# Editing a minibinder against a Phage-Barnase-EndoU-ColicinE5/D-RelE like nuclease 3 domain-containing protein

Target, from Bacteroidota: MGHKKVCLERHRAENLGSDLNNLTFELKFIEPYWSANQMEEKSIQMLMNELKLELPKDHMLCNENAKLIARKTNNDDIVLELEDKRIAVVHLTWKSKKEIDGYPITRIYKNKADFWNKEMKLDVLNFKE

Starting binder: MRRSSSSRRRRRRRRLLRRFRRMLAQIRLNLERKIYNLADNYDEDSSNSGGGAESEEELRQAFAYLREDAAAQANRAYRRFLARLQ

A model of the two together, with the target as the first chain:
């Protein structure tokens, strides 16, 4: 099924010196995104606690160690980074209880660059006008 | 027609004001939705022992957070609006 060799990816850096290296790709959150680095710890804990309350036990995120890295304003999406560097965008309902199957609505991206290209870039453009 | 920069500035200012008002309306609508969702949980069955943090104190803290967060969002939108007027 999936038996890829991840260790083969490292040598692509020699082409550009720091090409696509994970250490230098920095996603900067601008409106409509609000970086977790600019949030009070209490706010971060409230968002993560709400996420914990909404996740049913068979949800893909239920057993993940996730870190809040940003939230959207005006639509209650939160942006999480998983241990394997995937990005999850979760729509919170604020019901403060476990959701039914298929909820909370979650979108998964391969990494920060994938998230930028497929979602954040458009959000930023639409927010400007 | 108008070829002057003052006319263009007035139209830009009106657009910025309309956008700001739309942002405030959205913040309010989102807050109302979240408040209703949270209130449904409390009203539905606060004696539910199956899980979830349904204690009165946790619900009170969630309501307070939602109000404070909406105020923070509104303040951020207002400051952006003022900055763009310059």

Every structure and change in binding described here comes from computation, not measurement.

## Step 1: Arg19Ile and Ala62Phe

What does a hydrophobic edit in each helix do?

Prediction: The pair is very damaging. In the starting binder, Arg19 (helix 1) hydrogen-bonds to the target's Phe127 backbone, which isoleucine's side chain cannot do. Ala62 (helix 2) grazes target Met46 and Trp94, where phenylalanine might be crowded. The variant cannot be placed reliably, so both explanations are tentative.

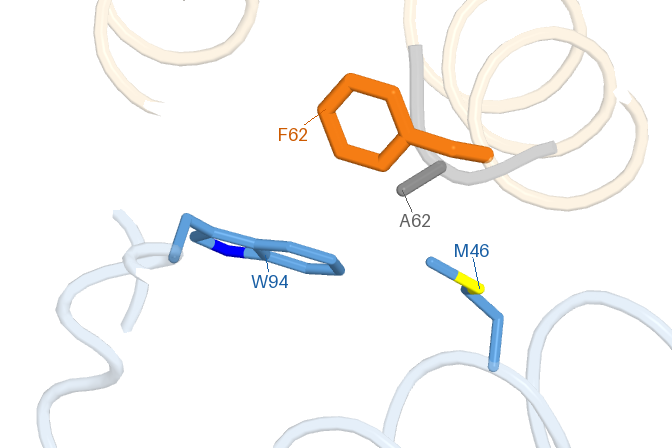
Ala62Phe near Met46 and Trp94, with the old side chain gray, the new one orange and target residues blue. The close-ups each come from a single predicted structure, whose polar contacts are dashed; a bond that most other predictions lack is treated as absent in the text.

## Step 2: Arg19Pro, Asn37His and Glu68Ile

How do proline and histidine in helix 1 fare alongside isoleucine in helix 2?

Prediction: The variant binds far worse, and its position is uncertain. Proline tends to disrupt helices, and histidine may not reproduce Asn37's hydrogen bond to the target's Thr93 backbone. Glu68 had only brushed target Lys42.

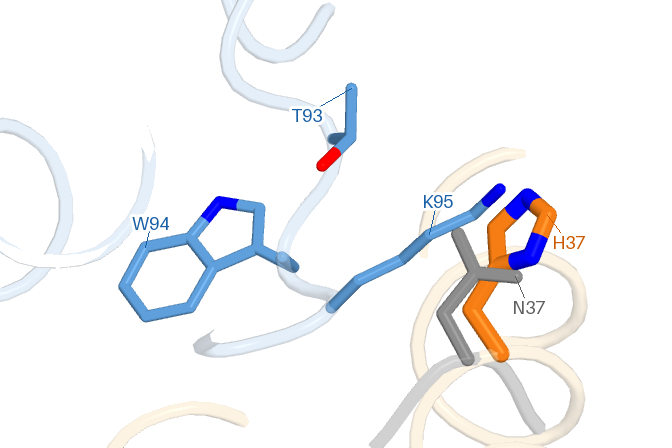
Asn37His beside target Thr93, Trp94 and Lys95.

## Step 3: Arg19Glu, Gln26Leu and Gln73Tyr

What follows a charge reversal and two more hydrophobic side chains?

Prediction: The combination is strongly deleterious. Tyr73 in helix 2 settles against target Trp34 and Thr73, but Glu19 loses the Phe127 bond and Leu26 in helix 1 finds no lasting partner. Binder Asn30 also releases the target's Asn74 backbone.

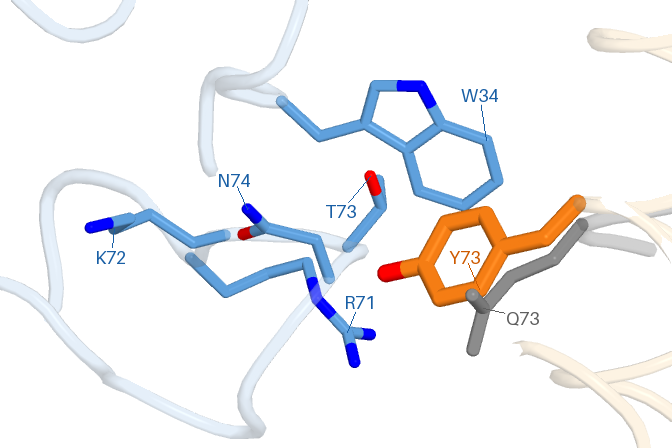
Gln73Tyr near target Trp34, Arg71, Thr73 and Asn74.

## Step 4: Glu44Asp, Asp69Trp and Arg84Glu

Can three charged positions be changed together?

Prediction: Doing so is very harmful, and no dependable complex emerges. Glu44 and Arg84 had little contact, whereas Asp69 in helix 2 formed a salt bridge with target Arg71. Replacing that acid with a bulky, uncharged ring is a plausible cause.

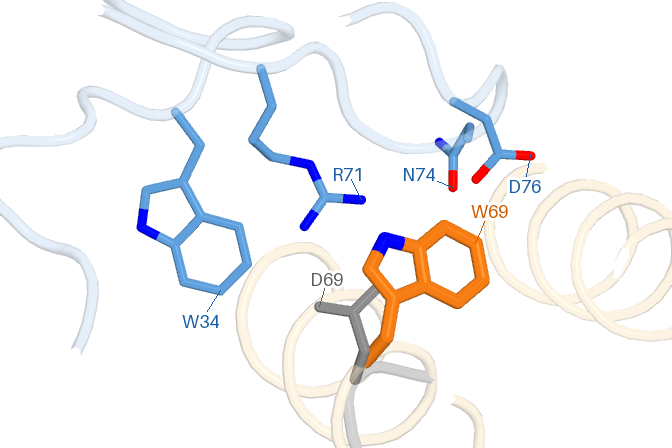
Asp69Trp, laid onto the earlier pose, near target Arg71 and Asp76.

## Step 5: Asn41Tyr and Leu66Val

How about a larger residue in helix 1 and a smaller one in helix 2?

Prediction: This design is inferior by the score. Tyr41 rests against target Leu53 and Ser96, and Val66 keeps leucine's contact with Trp94. The cost may lie elsewhere, as binder Asn30 lets go of target Asn74 and binder Arg80 of Glu31.

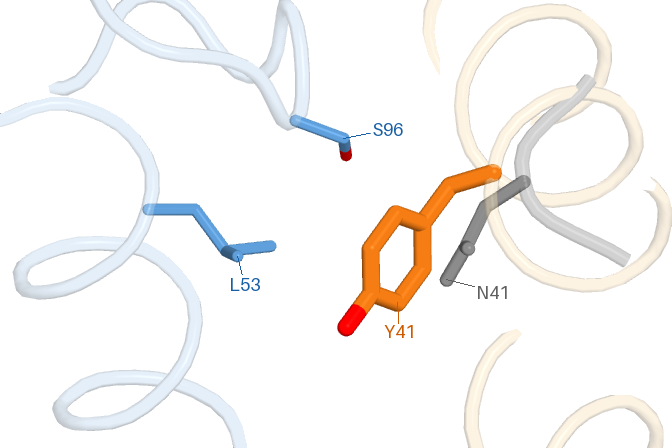
Asn41Tyr beside target Leu53 and Ser96, with the old binder laid onto the new pose.

## Step 6: Arg19Lys and Asn41Arg

Do two basic substitutions suit helix 1?

Prediction: The variant binds worse. Lys19 keeps the charge but misses the Phe127 backbone bond, so charge alone seems insufficient here. Arg41 meets target Ser96, while binder Asn30 and Asn37 lose their bonds to the target backbone, despite new bonds forming elsewhere.

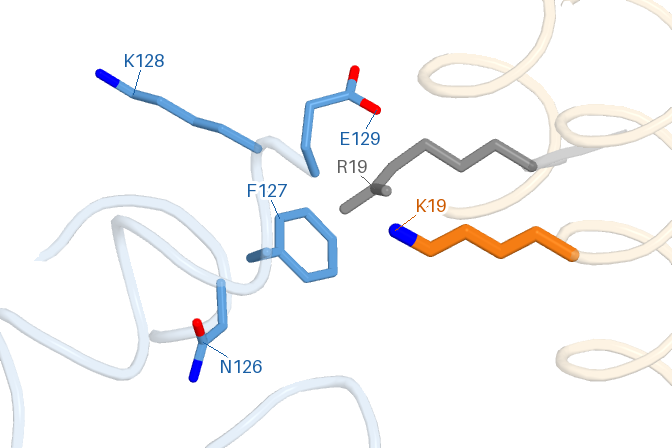
Arg19Lys near target Asn126, Phe127, Lys128 and Glu129.

## Step 7: Gln26His, Ala53Gly and Tyr65Gln

What happens when histidine, glycine and glutamine arrive together?

Prediction: They are highly damaging, leaving the binder's placement unresolved. Tyr65 in helix 2 covered target Ser43, Met46, Leu47 and Trp94, a largely hydrophobic patch that glutamine probably fills poorly. Gln26 and Ala53 made little contact, though glycine could loosen helix 2.

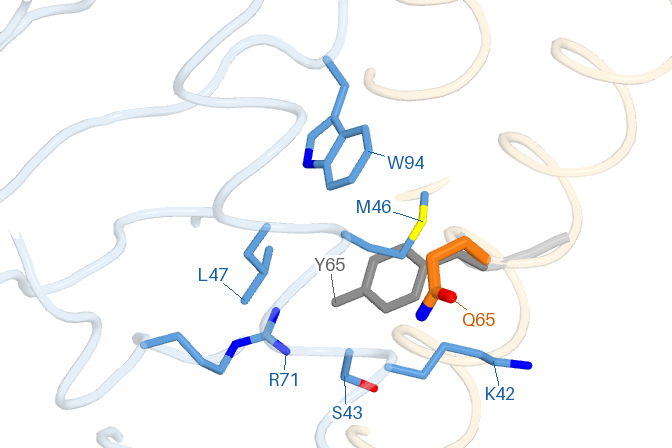
Tyr65Gln, laid onto the earlier pose, near target Met46, Leu47 and Trp94.

## Step 8: Asn37Tyr and Leu38Ser

Can these neighbours in helix 1 become aromatic and polar, respectively?

Prediction: The edits are strongly deleterious. Tyr37 still leans on target Lys95 but lacks the Thr93 backbone bond, which may need asparagine's compact amide. Ser38 gives up leucine's light touch on Trp94.

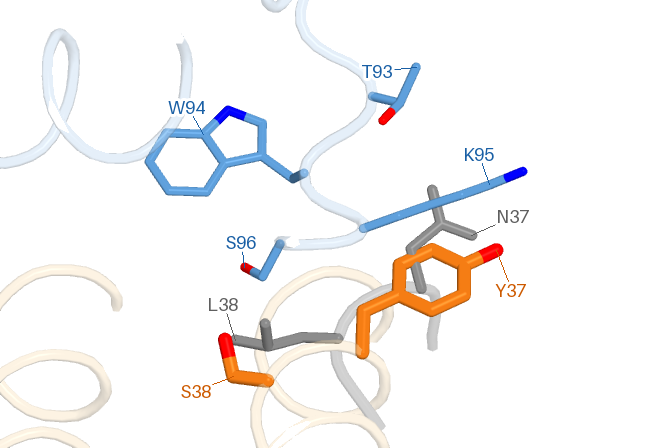
Asn37Tyr and Leu38Ser along target residues Thr93 to Ser96.

## Step 9: Arg19Gln and Gln73Trp

What comes of an amide at position 19 and a large ring at 73?

Prediction: The pair is harmful. Trp73 lies against target Asn74 and Asn75, but Gln19 makes no stable contact. Binder Arg76 and Arg80 also lose interactions with target Glu31, so the added packing apparently fails to compensate.

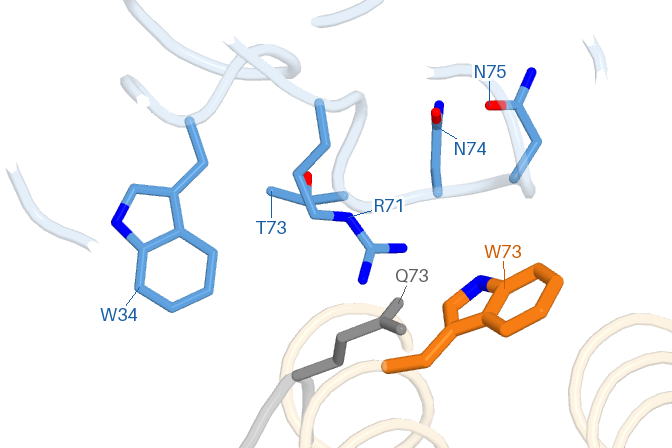
Gln73Trp near target Trp34, Asn74 and Asn75.

## Step 10: Arg19Glu and Asn37His

How do these previously tried edits behave as a pair?

Prediction: The result is far inferior by the score. Glu19 is disengaged, and His37 keeps contact with target Lys95 without bonding to Thr93. Both positions lose a hydrogen bond to the target backbone, and either loss could matter.

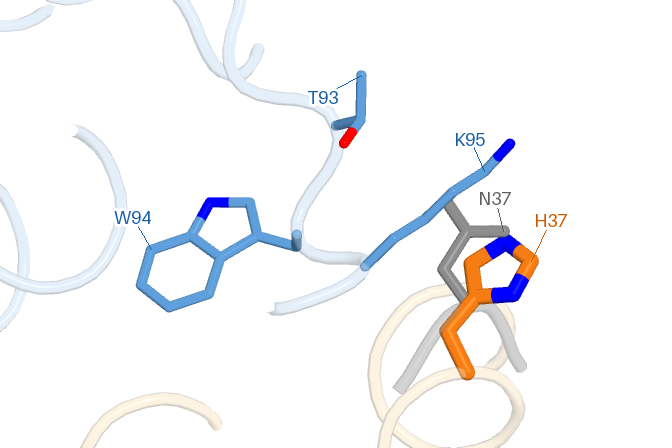
Asn37His by target Thr93, Trp94 and Lys95.

## Step 11: Asn41Gly and Tyr65Trp

What if one side chain disappears and an aromatic one grows?

Prediction: The pair is advantageous, and this becomes the best design so far. Trp65 covers the same target Ser43, Met46, Leu47 and Trp94 as tyrosine, perhaps more fully. Gly41, like asparagine, only skims the target, while binder Arg19 and Arg33 gain bonds to the backbones of target Lys128 and Leu92. Neither edit is tested alone.

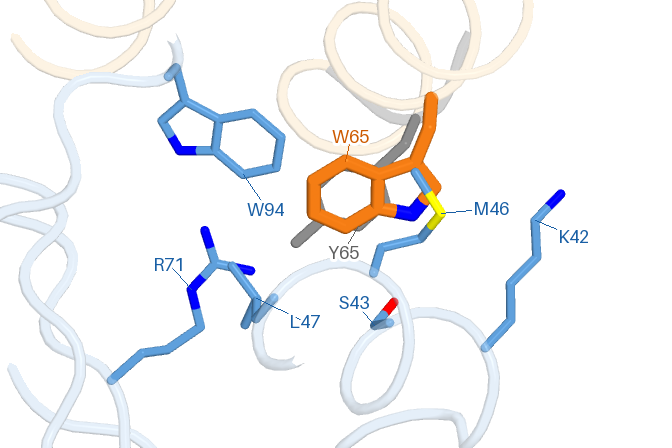
Tyr65Trp against target Ser43, Met46, Leu47 and Trp94.

## Step 12: Gln26Trp, Arg76His and Arg80Asn

With Gly41 and Trp65 retained, how do a new tryptophan and two arginine replacements fare?

Prediction: The variant binds better, and all three edits join the best design so far. Gln26 had come to rest on target Asn74, and Trp26 extends that contact to Thr73 and Phe127. In helix 2, His76 lies against target Trp34 and Gln38, moving its hydrogen bond from the latter to the former. Asn80 replaces a salt bridge to Glu31 with a hydrogen bond. Broader packing may explain the gain, but the edits share the credit.

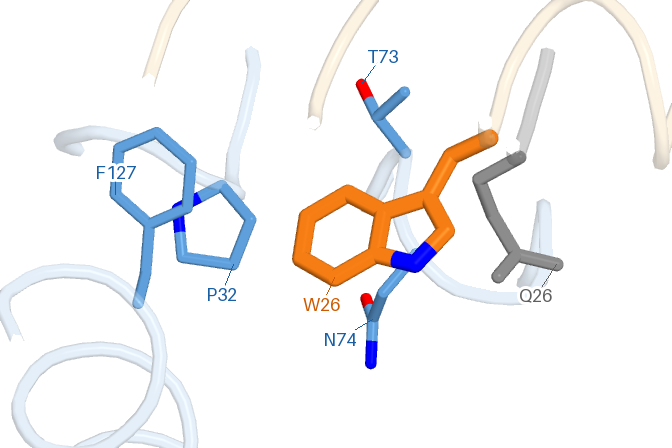
Gln26Trp among target Pro32, Thr73, Asn74 and Phe127.

## Step 13: Arg33Trp, Gln61Glu and Ala72Asn

Does another tryptophan in helix 1 work with two polar edits in helix 2?

Prediction: The set is very harmful. Arg33 had been hydrogen-bonded to the target's Asn75 backbone, and Trp33 finds no persistent contact. Positions 61 and 72 remain marginal, while binder Asp69 ends up near target Asp76, where like charges may repel.

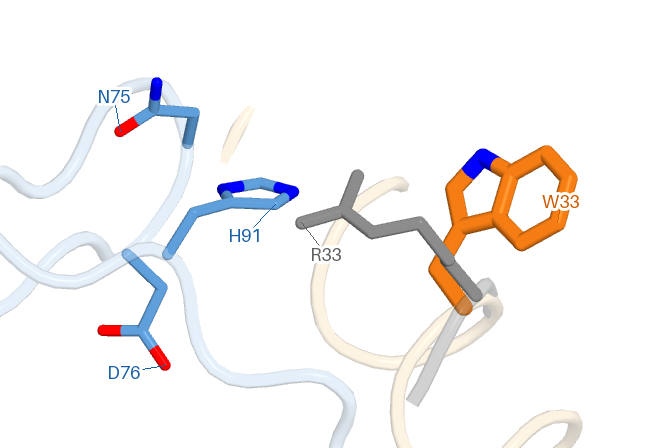
Arg33Trp near target Asn75, Asp76 and His91.

## Step 14: Arg19Leu, Arg22Lys and Ala72Ser

What happens when two helix 1 arginines change along with Ala72?

Prediction: The edits are neutral and are not kept. Leu19 loses a backbone bond but preserves packing against target Phe127 and Lys128. Lys22 still bonds to the Phe127 backbone, swapping Asn126 for Glu129 as its other partner. Ser72 remains peripheral. In this setting, Arg19 appears replaceable.

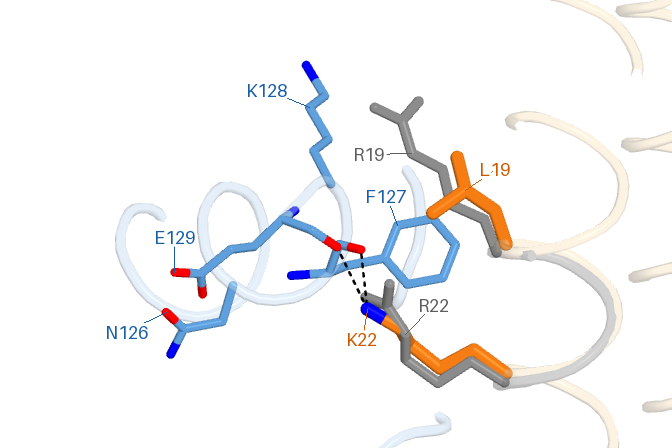
Arg22Lys and Arg19Leu beside target residues Asn126 to Glu129.

## Step 15: Met23Thr, Arg33Trp and Leu38Ala

How does helix 1 respond to two smaller side chains and a bulkier one?

Prediction: The variant binds much worse. Met23 nestled among target Glu31, Pro32, Thr73 and Phe127, which threonine seems too short to reach. Trp33 is again disengaged, and position 38 loses its backbone-to-backbone hydrogen bond with target Trp94.

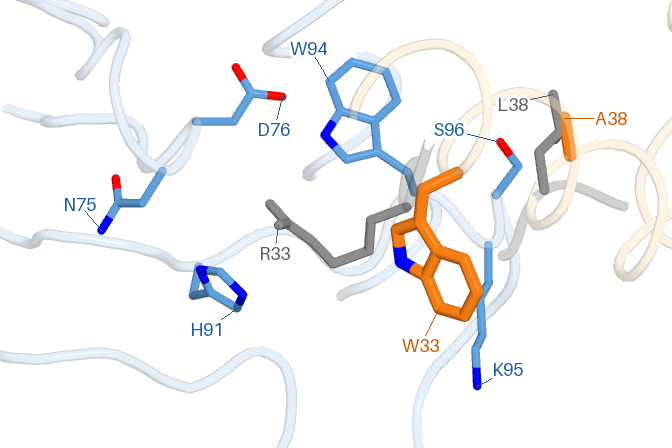
Arg33Trp and Leu38Ala near target Asn75, Asp76 and Trp94.

## Step 16: Gly41Asn, Trp65Asp and His76Arg

What do two reversions and an acid at position 65 bring?

Prediction: Together they are tolerated, with no clear gain, and the best design so far stands. Asp65 trades packing against target Met46 and Trp94 for a salt bridge with Lys42. Asn41 hydrogen-bonds to Lys95 and Lys97, and Arg76 stays against Trp34 and Gln38. The new polar contacts may offset the lost ring.

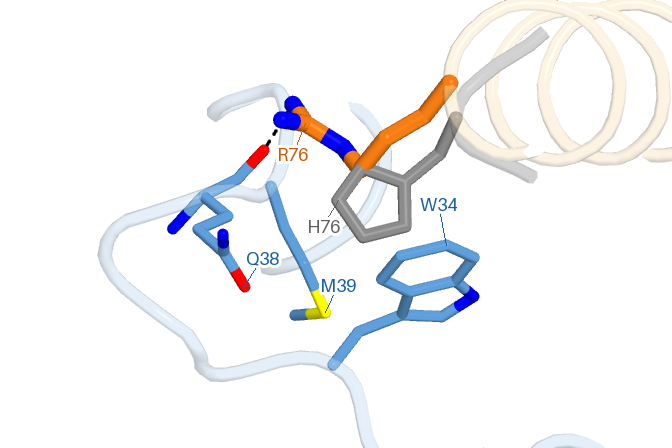
His76Arg by target Trp34, Gln38 and Met39.

## Step 17: Met23Ser, Asp40Glu and Trp65Leu

What follows from shrinking two hydrophobic residues and lengthening an acid?

Prediction: The combination is severely damaging. The binder shifts, Ser23 loses methionine's contacts, and Glu40 in helix 1 fails to keep the salt bridge to target Lys95. Leu65 touches Met46 but no longer Trp94.

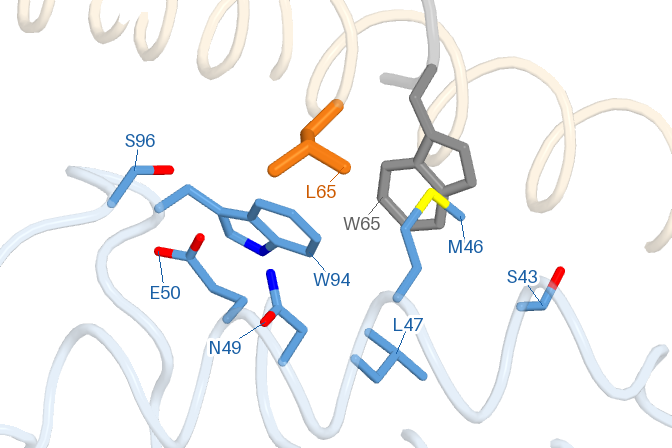
Trp65Leu near target Met46, Leu47 and Trp94.

## The resulting design

The overall best comes from step 12 and carries Gln26Trp, Asn41Gly, Tyr65Trp, Arg76His and Arg80Asn. It is predicted to bind far better than the starting binder, with a confidently modelled interface.

Final binder: MRRSSSSRRRRRRRRLLRRFRRMLAWIRLNLERKIYNLADGYDEDSSNSGGGAESEEELRQAFAWLREDAAAQANHAYRNFLARLQ

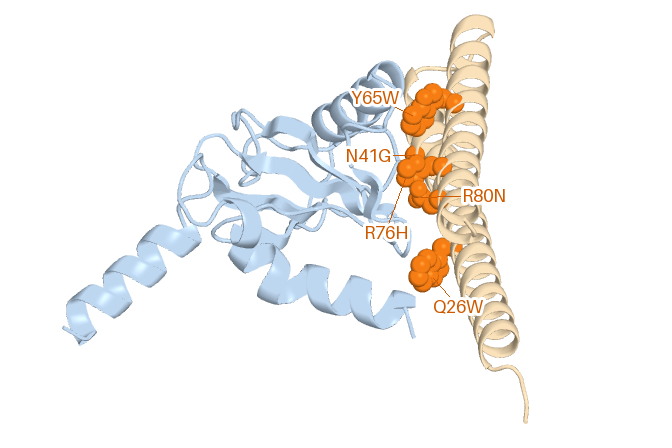
The final complex, with the target pale blue, the binder pale orange and side chains that differ from the start as orange spheres.

## What this target wants

Because edits came in groups, preferences at individual positions are inferences.

In binder helix 1, the predictions favor a long hydrophobic Met23 and an aromatic Trp26 against target Thr73 and Phe127. They also favor hydrogen-bond donors facing the target's loop backbones: Arg or Lys at 22, Asn30, Arg33 and Asn37. Position 19 suits arginine, though leucine is tolerated alongside Lys22 in the improved design.

In helix 2, they favor tryptophan at 65 against target Met46 and Trp94, with aspartate an alternative when accompanied by Asn41 and Arg76. His or Arg at 76 suits target Trp34, and Asn80 suits Glu31. The best design also pairs opposite charges, including binder Lys34 with target Asp76, Asp40 with Lys95 and Asp69 with Arg71.

The predictions discourage short polar residues at 23, rings at 33 or 37, and glutamate or proline at 19. Aromatics at 41 or 73 add contacts, but only in designs predicted to bind worse, so new packing is best sought while preserving the existing hydrogen bonds to the target's backbone.